This note follows a nanobody, a single-domain antibody of 112 residues, as it is mutated against a methyltransferase from a viral metagenome; the target chain may be one domain of a longer protein. Methyltransferases move a methyl group from a donor molecule onto a substrate. Every structure here is a computed model, and every effect on binding is an estimate from such models that no experiment has tested.

Target sequence: MPVHRYIWWLPRPRKCKYPGGFPLHFEKKLLSLLRIAPGEVCQPFAGMCEYGLRIDVRREVKPDIIADAHHLPVKDNIFQLTLLDPPYSDDYSKELFGTGKVHPSQYNKEAVRITKPGGFVVLYHYYLPERIKDTKWYAIIALITRQYHRARIVSIFRKLKLIISLEQFLPGKKE

Starting design: EVQLVESGGGLVQAGGSLRLSCVASGITISNSRLAWYRQPPGNERDWVATIIFSATFDADSVKGRFTVSRDNAKNTLYLQMNSLEPEDTATYYCWDPRNDIWGQGTLVTVSS

Computed backbone of the complex, before any changes:
């Protein structure tokens, strides 16, 4: 399967006062890799991240939109990149969402919906996920922050272009 | 100190239009990330529209009928509301997420 593969060594901030941050320079490096401007990005689990349209259920992280990633209030096909950093299953997500579980099929579906055809859906997680419906694999990054500790898998999917279902049985043609 | 003051609400017939205003003080609105929210009776506040520099975003629920804009000379954010429906009845709020400042709201009532 011709999927781009990377290993990135990015340090963690020595003293991070904000919850749920990425390693230093992760967002800039990701956007540079994919050639995407910060204004074309949505983050449905934004936390304290500064790039793109910031969405989170927690008012205290001061998102642009207070909303649930399972039911995003934004329109279809808006962003070149949707970046997902959901609560990890090992933590059971209660701290980020209070009492509810995180449902990957639901937030993945929403991420694909709001992403432009040919745009990217990126999942930042501990595990290598299954391919997201209506996307294809583009790249995988093994992200290492320190020795002897957990790596992250950054899974990069490309949303299928707007193709009528009949065209899906024929090799795709750009519109 | 940052203050946001909404105005322009009122009673309007279904199909009508209103323009809401949010006058800001203590910030320069051209450099700000600002939003409109609404709270329907008995419900939570819902996002309506956001302006971030030159970019605007609107909620799927308003179906393209609302337009957010600003007048930098008047330091004022606007929400142009067209083709109003009874479901649009709510108190409308202006929000500055960076400072976590809300206005006091302006009531819009859409009668059928």
């Amino acid at each position: 399967m011709p999927v781009h593969r990377y290993i990135w060594w990015l340090p963690r901030p020595r003293k991070c006062k904000y919850p749920g941050g990425f390693p230093l320079h992760f967002e800039k490096k990701l956007l540079s890799l994919l050639r995407i401007a910060p204004g074309e990005v949505c983050q449905p689990f934004a936390g304290m991240c500064e790039y793109g349209l910031r969405i989170d259920v927690r008012r205290e992280v001061k998102p642009d939109i207070i909303a649930d990633a399972h039911h995003l209030p934004v329109k279809d096909n808006i962003f070149q990149l949707t970046l997902l950093d959901p609560p990890y299953s090992d933590d059971y997500s209660k701290e980020l969402f209070g009492t509810g579980k995180v449902h990957p099929s639901q937030y993945n579906k929403e991420a694909v919906r709001i992403t432009k055809p040919g745009g990217f859906v990126v999942l930042y997680h501990y595990y290598l996920p299954e391919r997201i419906k209506d996307t294809k694999w583009y790249a995988i990054i093994a992200l290492i922050t320190r020795q002897y500790h957990r790596a992250r898998i950054v899974s990069i999917f490309r949303k299928l272009k707007l193709i009528i279902s009949l065209e899906q049985f024929l090799p795709g043609k750009k519109e | 100190e940052v203050q946001l003051v909404e105005s322009g609400g009122g009673l309007v017939q279904a199909g009508g239009s209103l323009r809401l205003s949010c006058v800001a003080s203590g910030i320069t609105i051209s450099n700000s990330r600002l939003a409109w929210y609404r709270q329907p009776p008995g419900n939570e506040r819902d996002w309506v529209a956001t302006i971030i520099f030159s970019a605007t975003f609107d909620a799927d629920s308003v179906k393209g009928r609302f337009t957010v804009s600003r007048d930098n000379a008047k330091n004022t954010l606007y929400l142009q509301m067209n083709s109003l429906e009874p479901e649009d009845t709510a108190t409308y709020y202006c929000w500055d997420p960076r400072n976590d400042i809300w206005g006091q709201g302006t009531l819009v009532t859409v009668s059928s």

Residues are numbered sequentially along each chain as shown, not by an antibody scheme. The starting design sits on a surface formed by target strand residues L53, R54, I65 and I66, helix residue R59, and loops around G39, G52, K62 to D64, P73 and F79. From the binder's CDR1, R33 forms a salt bridge with target D64 and an H-bond to the backbone of G52. In CDR2, F57 packs against L53 and F79, while D58 pairs with K75. In CDR3, W95 lies against P63 and I66, and D100 forms a salt bridge with R59. The framework adds W47, packed on I65, P73 and V74; Y37, with an H-bond to the backbone of I66; and D60, which shares a backbone-to-backbone H-bond with P73.

This design is the first reference. Each mutant is built on the current reference and replaces it only if its predicted binding is better.

## Mutant 1: D58Y/R98Y

Owing to D58Y/R98Y, the complex is predicted to weaken. In the reference, D58 in CDR2 forms a salt bridge with target K75, and R98 in CDR3 makes only slight contact with K62. The model of the mutant gives no reliable placement, so its new contacts cannot be read. Tyrosine carries no charge to pair with K75, which may contribute, but the two mutations are not separated.

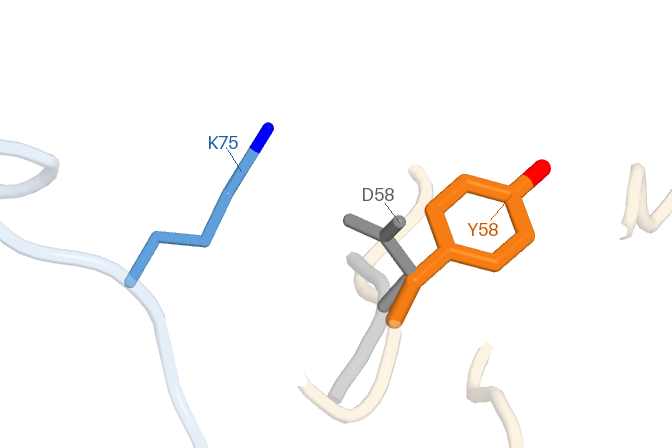
D58Y beside target K75, with the old side chain in gray, the new one in orange and the target's residues in blue. The close-ups each come from a single predicted structure, whose polar contacts are dashed; only those that persist from model to model count as bonds in the text.

## Mutant 2: R33I/P97N

Seemingly, the R33I/P97N variant's predicted affinity for the target is much lower than that of the reference. R33, in CDR1, holds D64 through a salt bridge and the backbone of G52 through an H-bond. P97, in CDR3, lightly touches K62, P63 and D64. No trustworthy pose emerges for the mutant. Isoleucine can neither pair with an acid nor form a side-chain H-bond, a likely part of the loss.

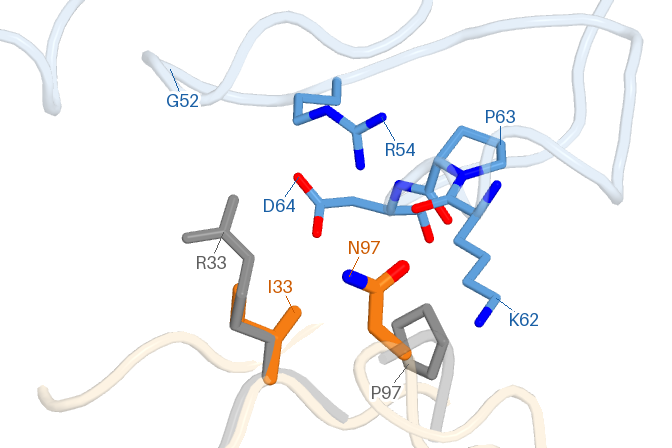
R33I and P97N laid onto the reference pose, near target G52, R54, K62, P63 and D64.

## Mutant 3: F57I/A59Q

The F57I/A59Q variant is predicted to engage the target far less strongly than the reference does. Both positions are in CDR2. F57 packs on target L53 and F79, and A59 grazes P73 and K75. The binder's position is left unresolved in the mutant model. Isoleucine is greasy but lacks the aromatic ring that faces F79, which may matter here; A59Q could also share the blame.

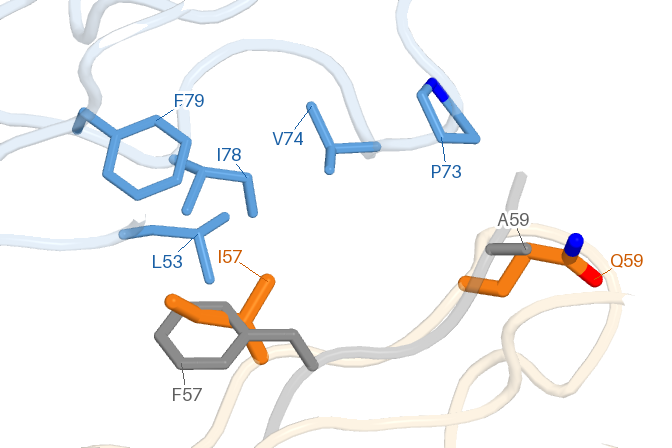
F57I and A59Q near target L53, P73, V74, I78 and F79.

## Mutant 4: R33Y/R98S

R33Y/R98S: predicted binding deteriorates sharply versus the reference. The mutations remove two arginines, R33 with its salt bridge to D64 and its H-bond to the G52 backbone, and R98 with its slight contact to K62. The modeled complex is too uncertain to show what replaces them. Tyrosine can form H-bonds but has no positive charge for D64, a plausible reason for the drop.

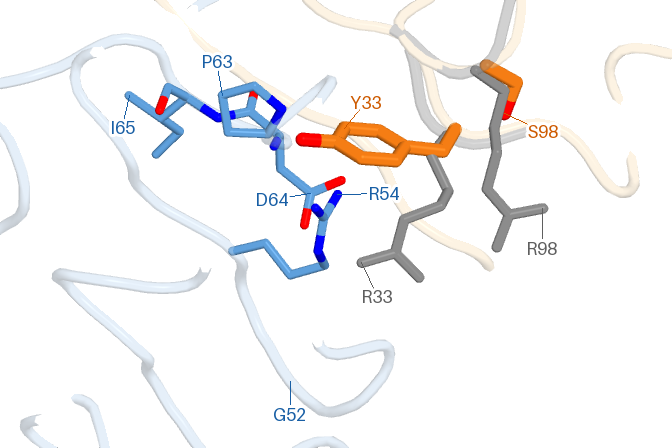
R33Y and R98S laid onto the reference pose, near target G52, R54, P63, D64 and I65.

## Mutant 5: R33F/D100E

Substitution set R33F/D100E; predicted standing against the reference: far below it. R33 again loses its charge, and with it the means to pair with D64. At position 100 in CDR3, aspartate, which pairs with target R59, becomes glutamate, which has the same charge on a longer side chain. The model settles on no dependable arrangement. Since D100E preserves the charge, the loss of the arginine seems the likelier cause, though this is not isolated.

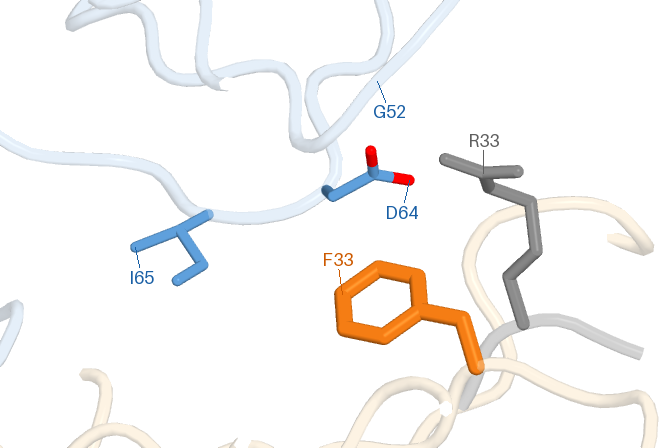
R33F near target G52, D64 and I65.

## Mutant 6: T50Y/I52K

Owing to T50Y/I52K, the complex is predicted to weaken greatly. Both residues lie in CDR2 and make light contacts in the reference, T50 with D64 and I65, I52 with L53 and D64. The mutant's pose cannot be trusted, so the fate of these contacts is unknown. Both new side chains are larger than the old ones, and crowding is one possible explanation.

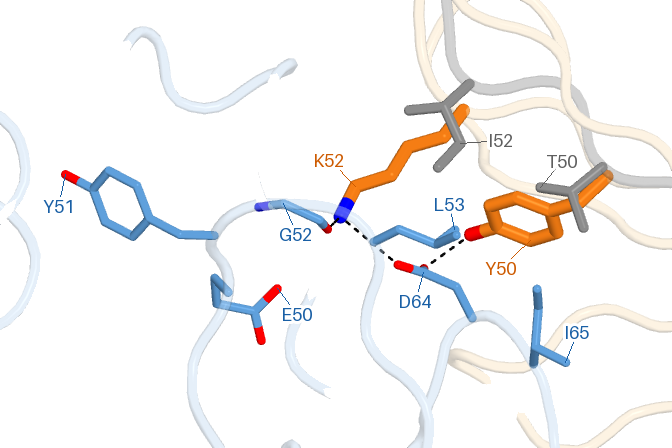
T50Y and I52K near target E50, Y51, G52, L53, D64 and I65.

## Mutant 7: F57Y/D100G

Seemingly, the F57Y/D100G variant's predicted affinity for the target is about the same as that of the reference, which therefore stays. Y57 keeps the packing of F57 on L53 and F79 and adds an H-bond to the backbone of G39. G100 has no side chain to replace the salt bridge between D100 and R59, while P97 now packs on D64. The gains may offset the lost bridge.

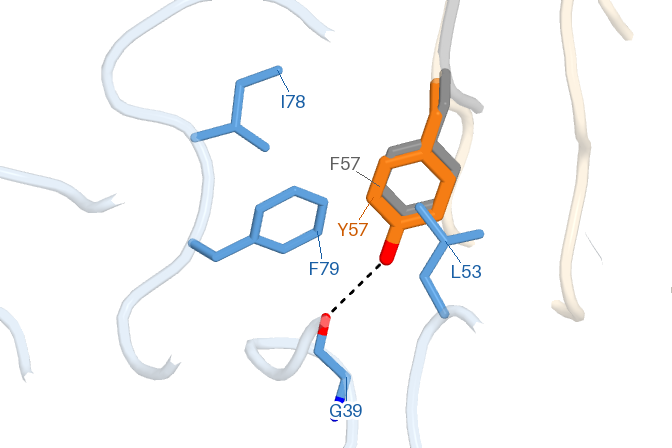
F57Y near target G39, L53, I78 and F79.

## Mutant 8: R33Y/D100Y

The R33Y/D100Y variant is predicted to engage the target far less strongly than the reference does. Two charged side chains go at once: R33, which pairs with D64, and D100, which pairs with R59. No clear binding pose results. Tyrosine is neutral, so neither salt bridge can re-form, but the model does not show how much each loss costs.

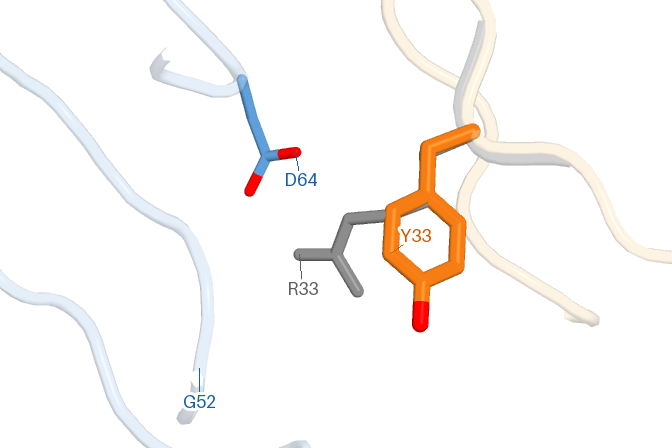
R33Y laid onto the reference pose, near target G52 and D64.

## Mutant 9: R33Y/F57Y

R33Y/F57Y: predicted binding deteriorates heavily versus the reference. R33 gives up its charge, and with it the salt bridge to D64. F57, which packs on L53 and F79, becomes tyrosine and so keeps an aromatic ring. The mutant's contacts remain undetermined. As F57Y is tolerated in mutant 7, suspicion falls mainly on R33Y, although the pair is not tested apart.

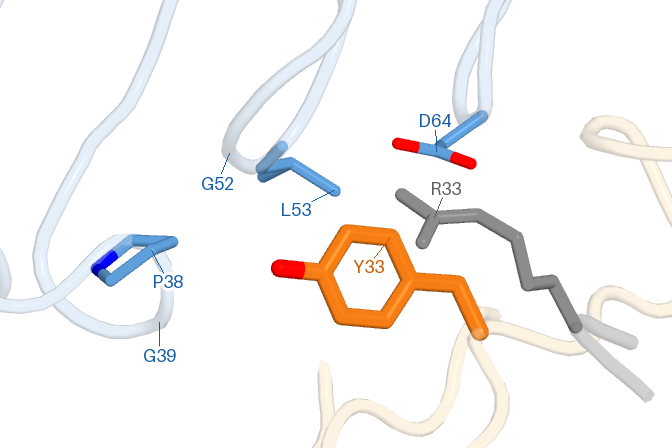
R33Y near target P38, G39, G52, L53 and D64.

## Mutant 10: R33G/A59G

Substitution set R33G/A59G; predicted standing against the reference: far behind it. Glycine at 33 leaves no side chain to reach D64 or the G52 backbone. A59, in CDR2, only brushes P73 and K75, so A59G removes little. The modeling finds no convincing pose. The missing arginine is the more obvious deficit, but glycine's flexibility at either position could also play a part.

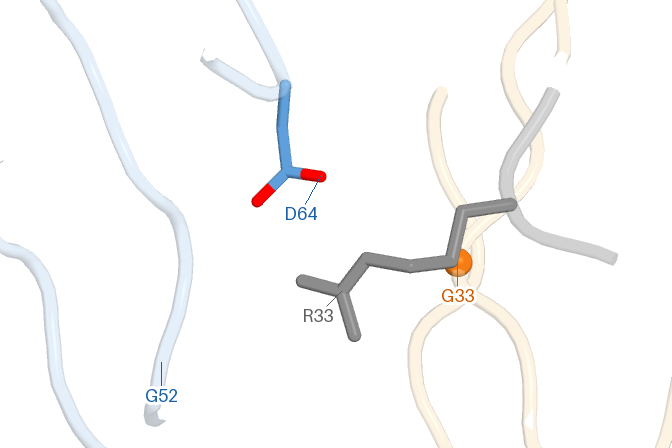
R33G near target G52 and D64.

## Mutant 11: A35N/D100Y

Owing to A35N/D100Y, the complex is predicted to stay about as it was, and the reference is kept. In CDR1, N35 touches D64 as lightly as A35 does. In CDR3, D100 loses its salt bridge with R59, and Y100 packs on K62 instead. An aromatic contact with K62 may make up for the lost charge pair.

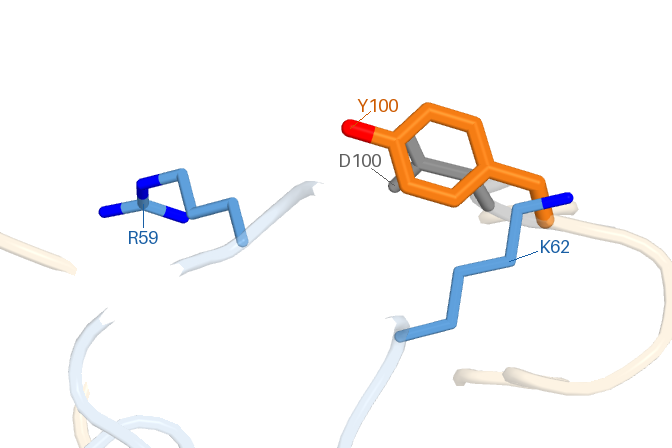
D100Y near target R59 and K62.

## Mutant 12: R33Y/F57L

Seemingly, the R33Y/F57L variant's predicted affinity for the target is much lower than that of the reference. R33Y removes the positive charge facing D64, and F57L replaces the ring packed on L53 and F79 with an aliphatic side chain. The model offers no reliable contacts to compare. Either change could do harm, and this mutant cannot tell them apart.

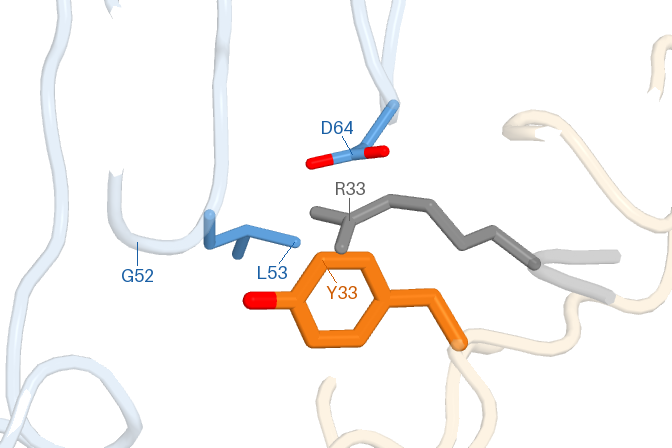
R33Y near target G52, L53 and D64.

## Mutant 13: W95V/P97E

The W95V/P97E variant is predicted to engage the target far less strongly than the reference does. Both residues are in CDR3. W95 packs on P63 and I66, and P97 lightly touches K62, P63 and D64. The mutant's placement stays unresolved. Valine offers much less surface than tryptophan, and a glutamate near D64 may meet like charge; either could contribute.

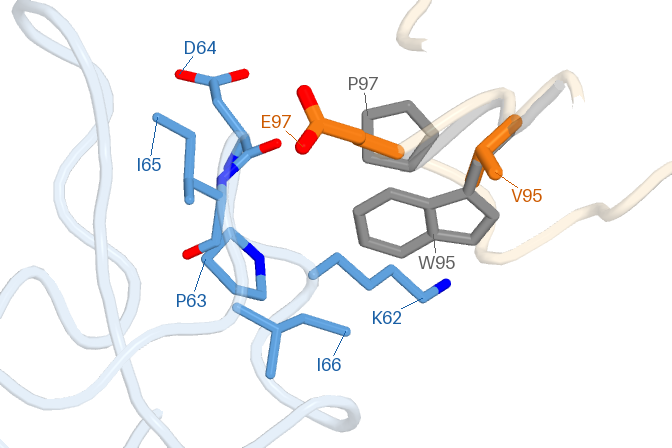
W95V and P97E laid onto the reference pose, near target K62, P63, D64, I65 and I66.

## Mutant 14: F57Y/W95S

F57Y/W95S: predicted binding deteriorates versus the reference. Here the contacts are readable. Y57 still packs on L53 and F79, but S95 has no steady contact where W95 packs on P63 and I66. R98 gains a salt bridge with D64, yet also comes close to R54, which has the same charge. The small, polar serine probably accounts for much of the loss.

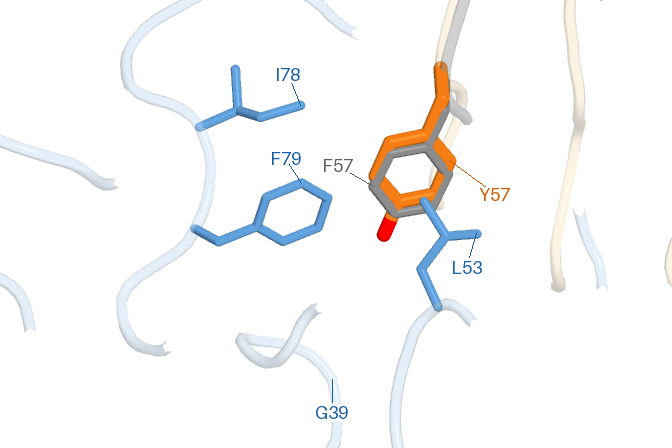
F57Y near target G39, L53, I78 and F79.

## Mutant 15: I29V/A55K

Substitution set I29V/A55K; predicted standing against the reference: better. Position 29, in CDR1, has no steady target contact before or after. In CDR2, A55 also makes none, whereas K55 packs on G39 and forms a salt bridge with E40. Pairing a lysine with this acid is the likely source of the gain, though I29V is not tested alone. Both mutations carry forward into the new reference.

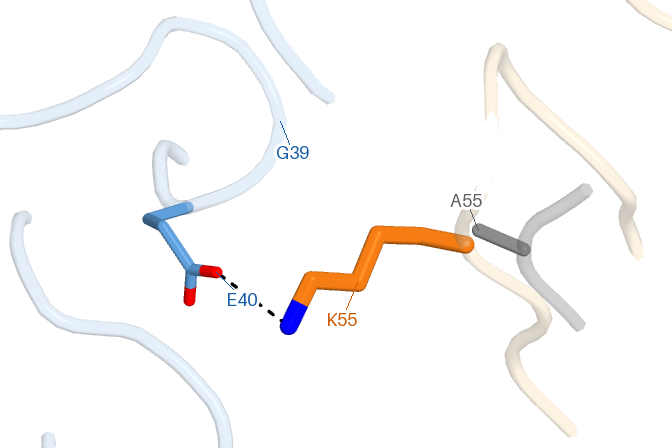
A55K near target G39 and E40.

## Mutant 16: D58Y/P97Y

Owing to D58Y/P97Y, the complex is predicted to weaken greatly. In the new reference, D58 pairs with K75, and P97 packs on D64. The model of the mutant gives no pose firm enough to interpret. D58Y certainly removes the charge that pairs with K75, but the available contacts do not explain so large a drop. The reference keeps D58 and P97.

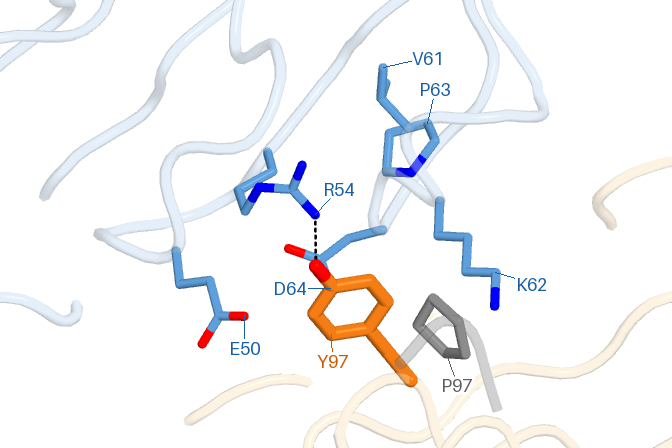
P97Y near target E50, R54, V61, K62, P63 and D64.

## Mutant 17: T28D/I52A

Seemingly, the T28D/I52A variant's predicted affinity for the target is higher than that of the reference. Position 28, in CDR1, has no steady contact in either form. In CDR2, I52 packs on L53 and D64, and A52 gives this up. In exchange, R33 packs on D64, and F53 packs on G39 and G52. The smaller alanine may let its neighbors sit closer. Both mutations join I29V and A55K in the reference.

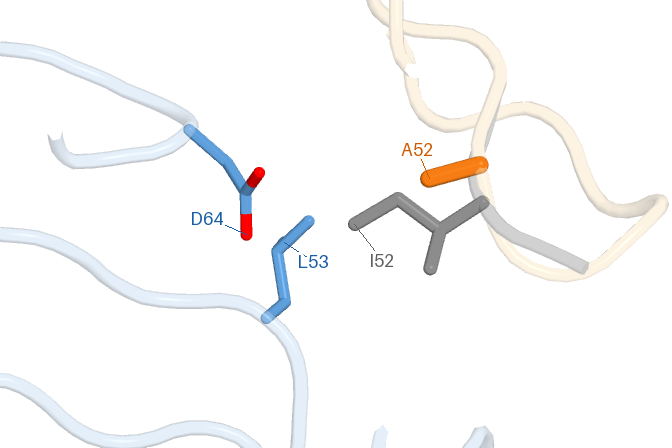
I52A near target L53 and D64.

## Mutant 18: D58Y/P97Y

The D58Y/P97Y variant is predicted to engage the target more strongly than the reference does. The same pair fails in mutant 16, where T28D and I52A are absent. The pose shifts. Y58 loses the salt bridge with K75 and only grazes P73, while Y97 forms an H-bond to R54 and packs on P63 and D64. Y37 now packs on I66 instead of bonding to its backbone, the backbone of R45 forms an H-bond to R59, and T50 forms one to the backbone of D64. W47 no longer packs on V74. Y97's polar, aromatic side chain plausibly helps, but why the pair depends on its background is not clear. Both mutations are carried forward.

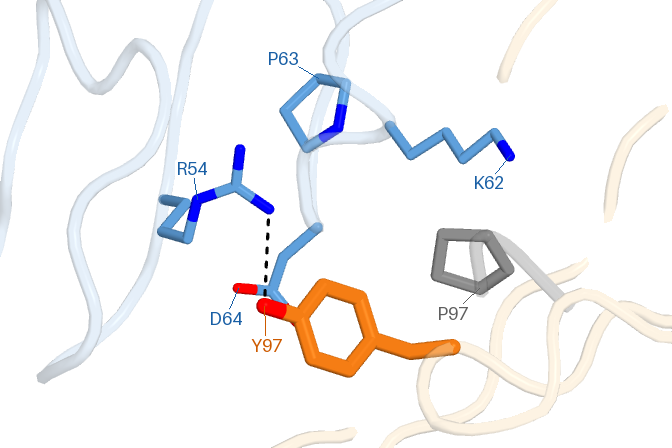
P97Y near target R54, K62, P63 and D64.

## The final design

The last mutant is the best design overall, with predicted binding far better than that of the start. It carries T28D, I29V, I52A, A55K, D58Y and P97Y, and its modeled interface deserves moderate confidence.

Final design: EVQLVESGGGLVQAGGSLRLSCVASGIDVSNSRLAWYRQPPGNERDWVATIAFSKTFYADSVKGRFTVSRDNAKNTLYLQMNSLEPEDTATYYCWDYRNDIWGQGTLVTVSS

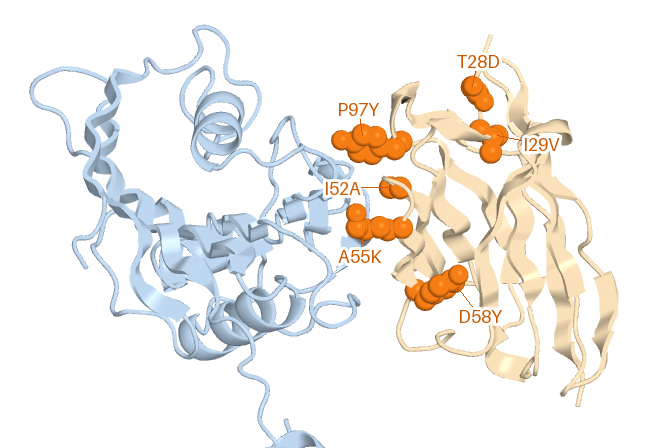
The whole final complex, with the target in pale blue, the binder in pale orange and the side chains that differ from the start as orange spheres.

## What this target wants from a binder

The predictions favor an arginine at binder position 33, facing target D64 and the backbone of G52. Isoleucine, tyrosine, phenylalanine and glycine all do far worse there, always alongside a second mutation; lysine is untried. Position 57 favors an aromatic side chain against L53 and F79. Tyrosine can stand in for phenylalanine, while isoleucine and leucine appear only in mutants that fall far behind. Position 95 favors tryptophan, since valine and serine both accompany losses.

A lysine at 55 suits acidic E40, and in the final model it also packs on I78 and F79. A tyrosine at 97 can reach R54, P63 and D64, but the predictions support it only in the background that includes T28D and I52A. Position 52 accepts a small alanine there, whereas lysine, tried with T50Y, fares badly.

Some charge pairs look replaceable. D100 can become glycine or tyrosine at little predicted cost when R33 is kept, and the final design does without the bridge from D58 to K75. The main things to avoid are removing the positive charge at 33, replacing the ring at 57 with an aliphatic side chain, and shrinking the tryptophan at 95. As most mutations were tested in pairs, these preferences are best read as strong hints rather than isolated effects.